Scientist: The target is cytochrome c from Reyranella: MSAAGAAYYFSAKSPPLIDPTDRRQVVLGERLYASTCASCHGASLEGQPDWRRRLPNGRLPAPPHDASGHTWHHSDADLIRVTKLGPAAYPAGHQTDMPAFEGALSDSEIAAVLAFIMSKWPEEIRARQARSNFATPR

The starting binder is: MDMKLLEELYRRAEEGAKKGKPATIDKKKDPELYKFAKALLDADAPPDIFLLYLTDNSVDVYNTKNFVQ

The predicted pose of the binder on its target:
């Protein structure tokens, strides 16, 4: 990147922010969640039955996206990465049924889905997840 | 909480993470650690630092900083 290209503005080139208080983003996310995520993660974010038990084929069931799961343990960047890349986000040899959504959902649509999910969390949980966005794990 | 068992579980999860793998805590090989890990898995609010999954004869333990489900 040239020195001229390093001049960074608050522009349309910035990655979309996930804002669970943005009603329009959340409403879009709810629709996308229902059509692309709910079949595995549950219409009420409850995940698959017995989700803590590894399947016989070695795969993991889709976890809850509510506070009982562990989605809120991870930074925004990690959540976006896994949603975009699916299997490619994991170490070689890890088997997952989570598809890659890059190409199927735009970055802003992925952010909207995540904003909807986060909007369903208690405020304390949202605050704990928001803190994970700062630097390395504590 | 048994801090020695917690520290050992964390150490194994860290070692697995360096290899892109969970720590597999076998019921027969490590019965005391298995019992501890199973109790964490069954708790309503297990420690945030672990993701725990049950298999037939073991508990798989991931370090959350290096694994997103």

Colleague: Every structure and binding outcome here is a prediction from a computed model of the interface, not a measurement.

Scientist: With F67I, does the binder become less sticky toward the target?

Colleague: Yes, it is predicted to be less sticky, so the parent sequence stays. The binder's loop residue F67 rests against target L60, Y90 and H94. With isoleucine, the model finds no reliable bound arrangement. Branching near the backbone may suit this spot poorly, but that is a guess.

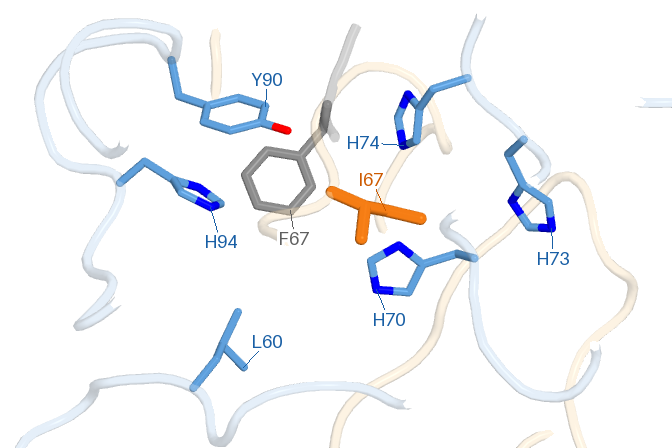
F67I beside target L60, Y90 and H94, with the old side chain gray, the new one orange and target residues blue. Only one of the repeated predictions is pictured each time, with dashes for its possible hydrogen bonds; a bond that most other predictions lack is treated as absent in the text.

Scientist: True or false: D56N makes it a weaker binder.

Colleague: True, by prediction, and the mutation is dropped. Binder D56, in a loop, only grazes target R53, yet the asparagine design cannot be placed with confidence. Losing a negative charge near an arginine could matter, though so faint a contact explains little.

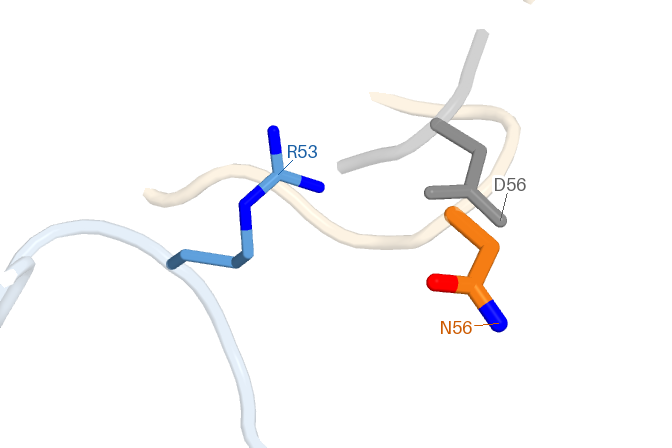
D56N beside target R53.

Scientist: What does P47G/Y53F do to affinity?

Colleague: It raises predicted affinity, and this design becomes the parent sequence. On the binder's second strand, F53 still lies against target R52 and L60, but gives up the tyrosine's contact with target W51 and hydrogen bond to H70. Binder G47 brushes target H73, which the proline did not steadily reach, and binder D48 loses its salt bridge to target R128. These contacts don't explain the gain, and this design cannot separate the mutations.

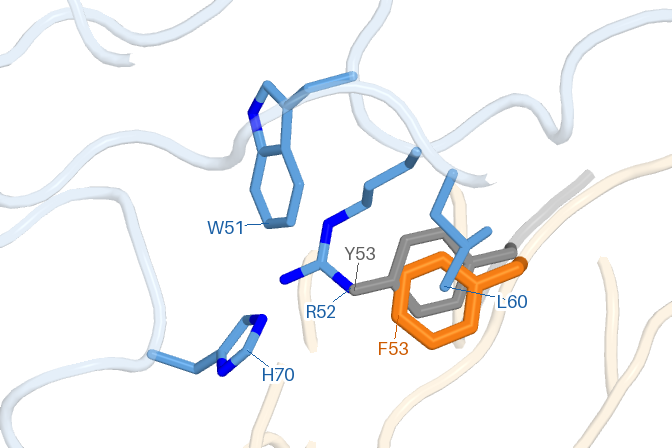
Y53F with target W51, R52, L60 and H70.

Scientist: Explain what L41F does to binding.

Colleague: It enhances modelled binding and is carried forward. In the binder's second helix, L41 only skims target R52, whereas F41 sits against it and hydrogen bonds to it through the backbone. Binder Q69 also gains contact with target W51. A backbone bond needs no aromatic ring, so the benefit may come from a small adjustment in fit.

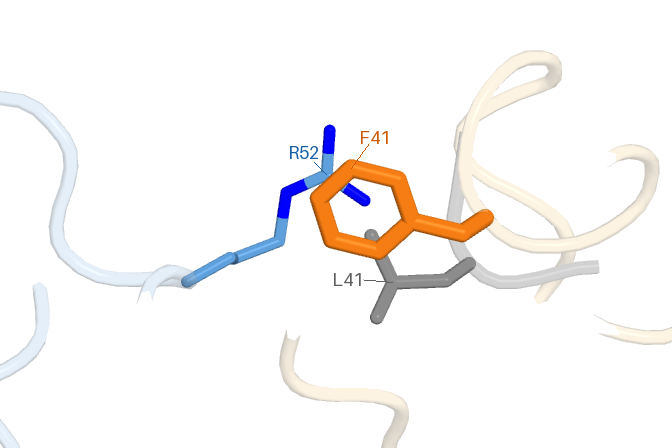
L41F beside target R52.

Scientist: How would you characterise the impact of S58G/Q69Y on the bound state?

Colleague: The bound state is predicted to be stabilised, and both mutations are kept. At the binder's C-terminus, Y69 retains the glutamine's contacts with target W51, L60 and P63 and its hydrogen bond to the P61 backbone. It adds a hydrogen bond to the target's W51 backbone, and another from its own backbone to target H74. Binder D44 gains contact with target R52 and a hydrogen bond to H70, while binder V68 gains contact with target D78. Binder position 58 makes no steady contact either way, so tyrosine is the likelier contributor, though it isn't tested alone.

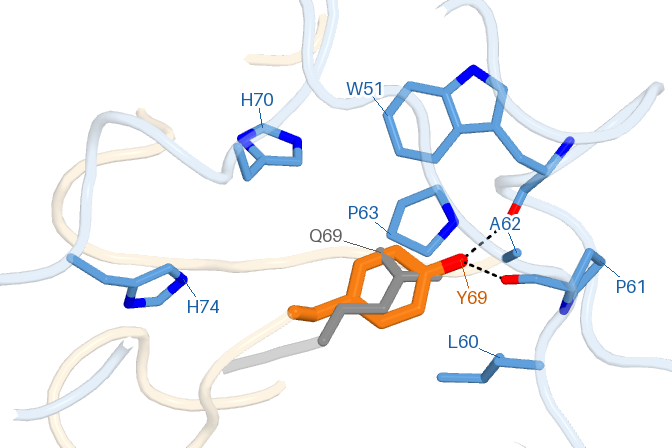
Q69Y among target W51, L60, P61, P63 and H74.

Scientist: How does D44E/Y69W compare with the parent sequence in affinity?

Colleague: It falls far short in the prediction and is discarded. Binder E44, in a loop, keeps the salt bridge to target R52 but loses the hydrogen bond to H70. Binder W69 loses the tyrosine's hydrogen bonds and lies toward target H65, L79, V82 and M98. The whole binder shifts, and either mutation could be responsible.

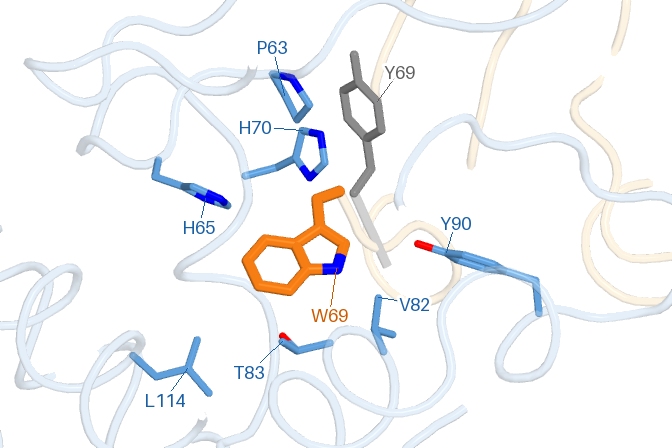
Y69W near target P63, H65, H70 and V82.

Scientist: With V68T/Y69F, does the binder become less sticky?

Colleague: Yes, much less sticky in the model, so neither is kept. Binder T68 adds a hydrogen bond to target Y90 but loses the valine's contact with D78. Binder F69, lacking a hydroxyl, loses the bonds to the target's W51 and P61 backbone and moves toward H65, V82 and M98 as the pose shifts. The hydroxyl may anchor the tail, although the threonine confounds that reading.

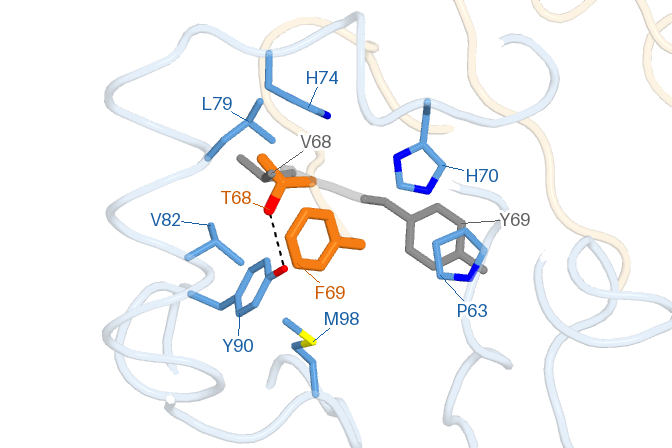
V68T/Y69F near target P63, H74, V82, Y90 and M98.

Scientist: True or false: Y69W alone makes it a weaker binder.

Colleague: True, it is predicted to be far weaker and is rejected. Tryptophan again leaves the tyrosine's site, settling against target H65, H70, L79, V82 and M98. The binder moves, and its F67 loses target Y90 and H94. This mutation is damaging without D44E, suggesting that the site needs tyrosine's shape and hydroxyl more than aromatic bulk.

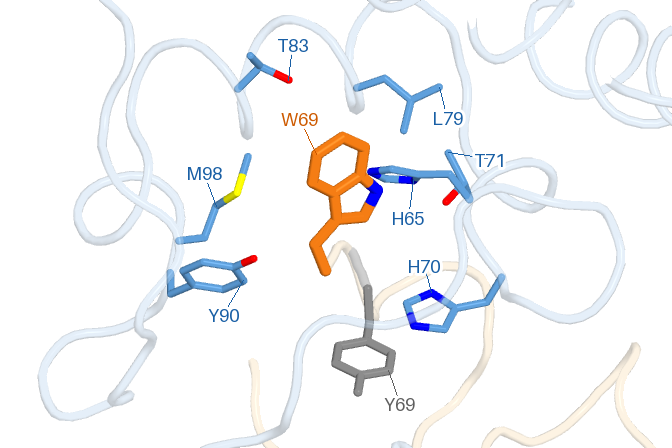
Y69W near target H65, H70, L79, Y90 and M98.

Scientist: What does F53L/N66L do to affinity?

Colleague: It greatly reduces predicted affinity, and the parent sequence stands. Before the change, binder F53 lies against target R52 and L60, and the binder's loop residue N66 touches target R138. Afterwards there is no trustworthy model of the complex. Losing either the flat ring or the polar amide beside an arginine might be the cause.

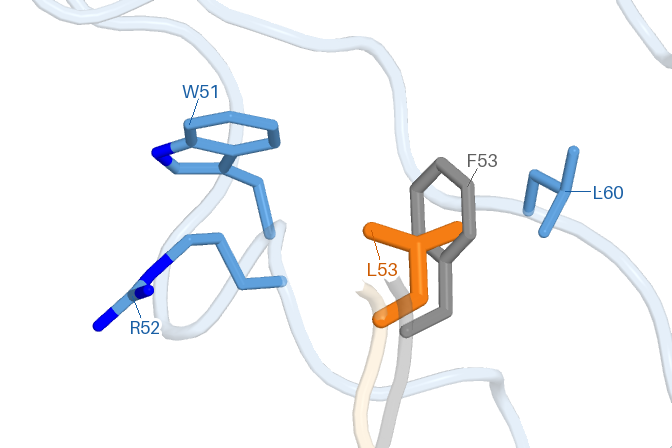
F53L with target W51, R52 and L60.

Scientist: Explain what L54A/N63L does to binding.

Colleague: It enhances predicted binding, giving a new parent sequence. Like the leucine, binder A54 touches target R53 and forms backbone-to-backbone hydrogen bonds with target R52 and R54. That pairing needs no large side chain. Binder position 63, on the third strand, has no steady target contact before or after, so the contacts leave the gain unexplained.

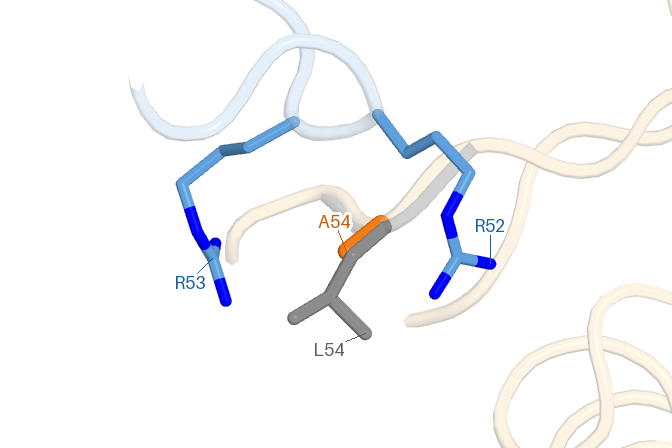
L54A beside target R52 and R53.

Scientist: How does F41L/F53Y affect the bound state?

Colleague: The modelled bound state is destabilised, so these reversions are dropped. Both binder positions keep their contacts, 41 with target R52 and 53 with target R52 and L60. However, binder Y69 loses target W51 and its bond to the P61 backbone, bonding to the L60 backbone instead. Binder D48 gains bonds to target H73 and R128, which apparently don't compensate for the disturbed tail.

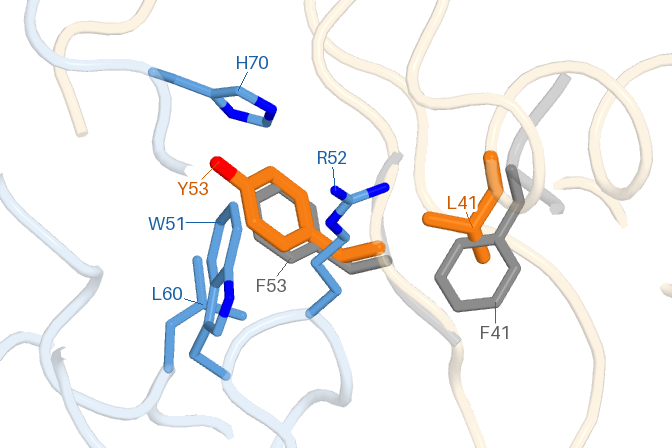
F41L/F53Y with target W51, R52, L60 and H70.

Scientist: How does D44M/L51W compare with the parent sequence?

Colleague: Its predicted affinity falls far short, and it is set aside. Binder M44 still touches target R52, but its neutral side chain loses the salt bridge and the hydrogen bond to target H70. On the second strand, the new tryptophan at binder position 51 reaches target H73 as well as H70. Binder Y69 also loses its bond to target H74. Lost polar bonds and added bulk are both plausible causes.

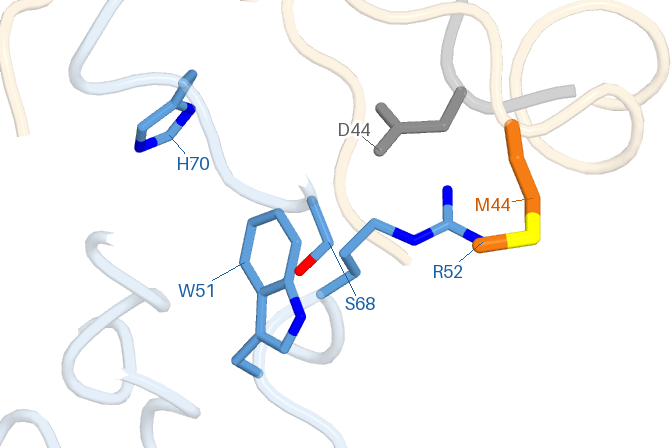
D44M with target W51, R52, S68 and H70.

Scientist: With V68I, does the binder become less sticky?

Colleague: Yes, far less sticky by prediction, so valine stays. Binder I68 still contacts target H74, D78 and V82, but now merely touches Y90, losing the backbone hydrogen bond. Binder F67 loses target Y90, and binder D44 and Y69 lose their bonds to target H70 and W51, respectively. One extra methylene seems enough to unsettle the tail.

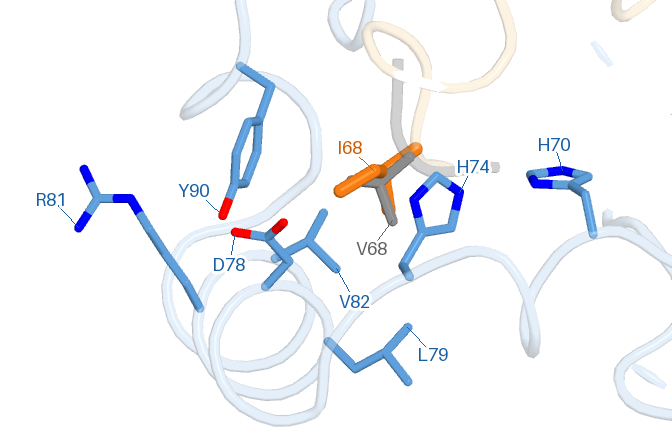
V68I among target H74, D78, V82 and Y90.

Scientist: True or false: F67L makes it a weaker binder.

Colleague: False; predicted binding barely shifts, and the parent sequence is retained. Binder L67 keeps contact with target Y90 while losing L60 and H94, so the ring appears dispensable. Leucine branches farther from the backbone than isoleucine, which may explain why it is tolerated, though F67I had a different parent sequence.

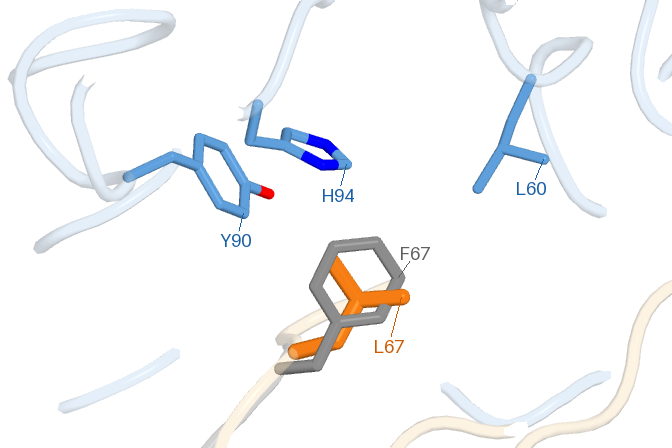
F67L beside target L60, Y90 and H94.

Scientist: What does A54I/D60E do to affinity?

Colleague: It leaves predicted affinity about the same and isn't adopted. Binder I54 preserves the backbone pairing with target R52 and R54. On the third strand, binder E60 keeps the salt bridge to target R54 and also lies against it. Binder D56 gains a salt bridge to target R53, while binder T55 loses contact with target R54. With the pairing and charge conserved, side-chain size seems to matter little here.

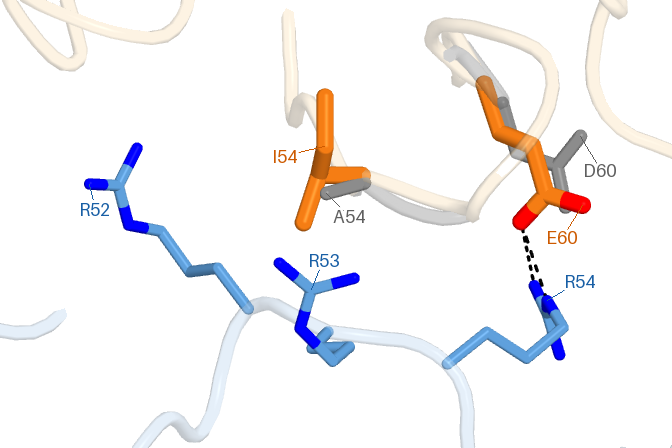
A54I/D60E with target R52, R53 and R54.

Scientist: Explain what F41L alone does to binding.

Colleague: It leaves modelled binding essentially unchanged, and F41 stays. Binder L41 keeps both the contact and the backbone hydrogen bond with target R52, so phenylalanine's earlier advantage seems to depend on the surrounding sequence. This also points to F53Y, alone or in combination, as the source of the loss with F41L/F53Y.

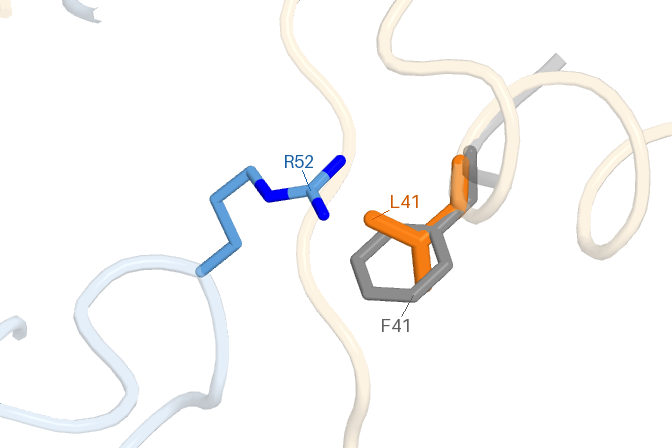
F41L beside target R52.

Scientist: What is the impact of D44S on the bound state?

Colleague: It is strongly destabilised in the prediction, so aspartate is retained. Binder S44 makes only a backbone hydrogen bond to target R52, losing the salt bridge and the bond to target H70. Binder Y69 also lets go of target W51, and binder F67 of target Y90. The carboxylate probably positions the binder by linking the arginine and histidine.

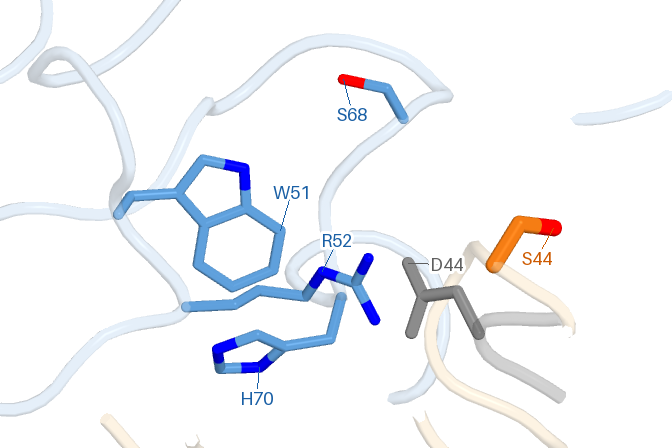
D44S with target W51, R52, S68 and H70.

Scientist: How does D44E/V68F compare with the parent sequence?

Colleague: It falls short in predicted affinity and isn't kept. Binder E44 holds the salt bridge to target R52 but misses H70, perhaps because it is too long. Binder F68 keeps the valine's neighbours but loses the backbone bond to target Y90, and binder Y69 loses target W51. Either mutation could contribute. The penalty is smaller than for V68I, so bulk alone doesn't explain position 68.

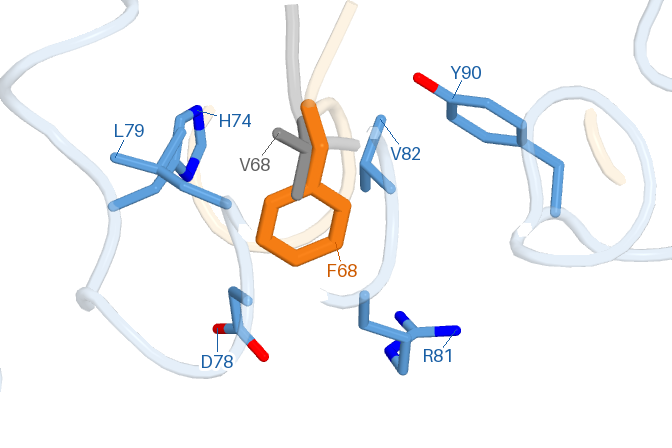
V68F among target H74, D78, V82 and Y90.

Scientist: With L51F, does the binder become less sticky?

Colleague: Yes, it is expected to be much less sticky, and leucine stays. Binder F51 keeps the contact with target H70 and adds H74, but binder D44 loses its hydrogen bond to target H70. The ring may crowd that histidine. Binder D48 regains its salt bridge to target R128, as in several other designs predicted to be weaker.

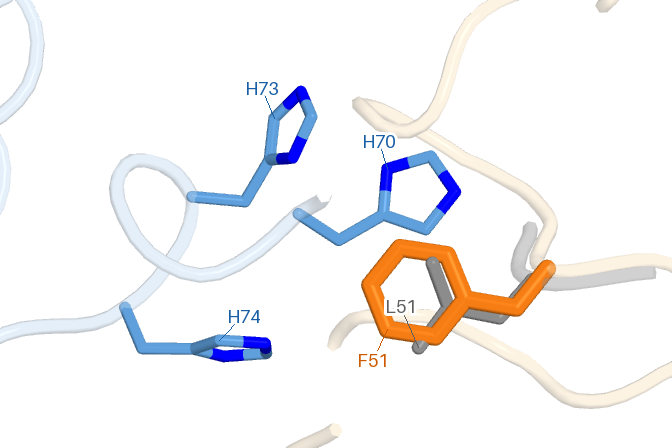
L51F with target H70, H73 and H74.

Scientist: Which design is best overall?

Colleague: The one carrying L41F/P47G/Y53F/L54A/S58G/N63L/Q69Y. It has a confidently modelled interface and is predicted to bind far better than the start.

Its sequence is: MDMKLLEELYRRAEEGAKKGKPATIDKKKDPELYKFAKALFDADAPGDIFLLFATDNGVDVYLTKNFVY

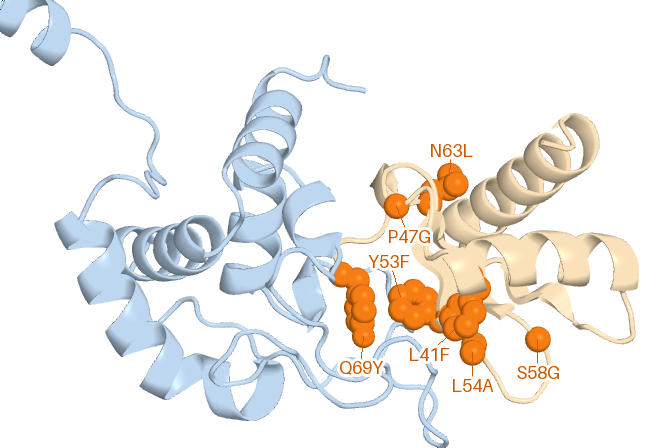
The whole final complex, with the target pale blue, the binder pale orange and side chains that differ from the start as orange spheres.

Scientist: What does this target want from a binder?

Colleague: The predictions favor a closely fitted binder tail: tyrosine at 69 bonding to the target's W51 and P61 backbone, valine at 68 against target H74, D78 and V82, and phenylalanine or leucine at 67 beside target Y90. They also favor aspartate at binder position 44, linking target R52 and H70, with leucine at 51 and phenylalanine at 53.

Along target R52 to R54, the models keep backbone pairing through binder position 54, where side-chain size seems flexible, and an acidic residue at binder position 60. Binder position 41 accepts phenylalanine or leucine, and aspartate fares better than asparagine at 56.

The predictions argue against tryptophan at binder position 69, isoleucine at 67 or 68, aromatic bulk at 51, and removing the charge at 44. New contacts elsewhere, including the salt bridge to target R128, do not appear to make up for disturbing the binder's D44 or its tail.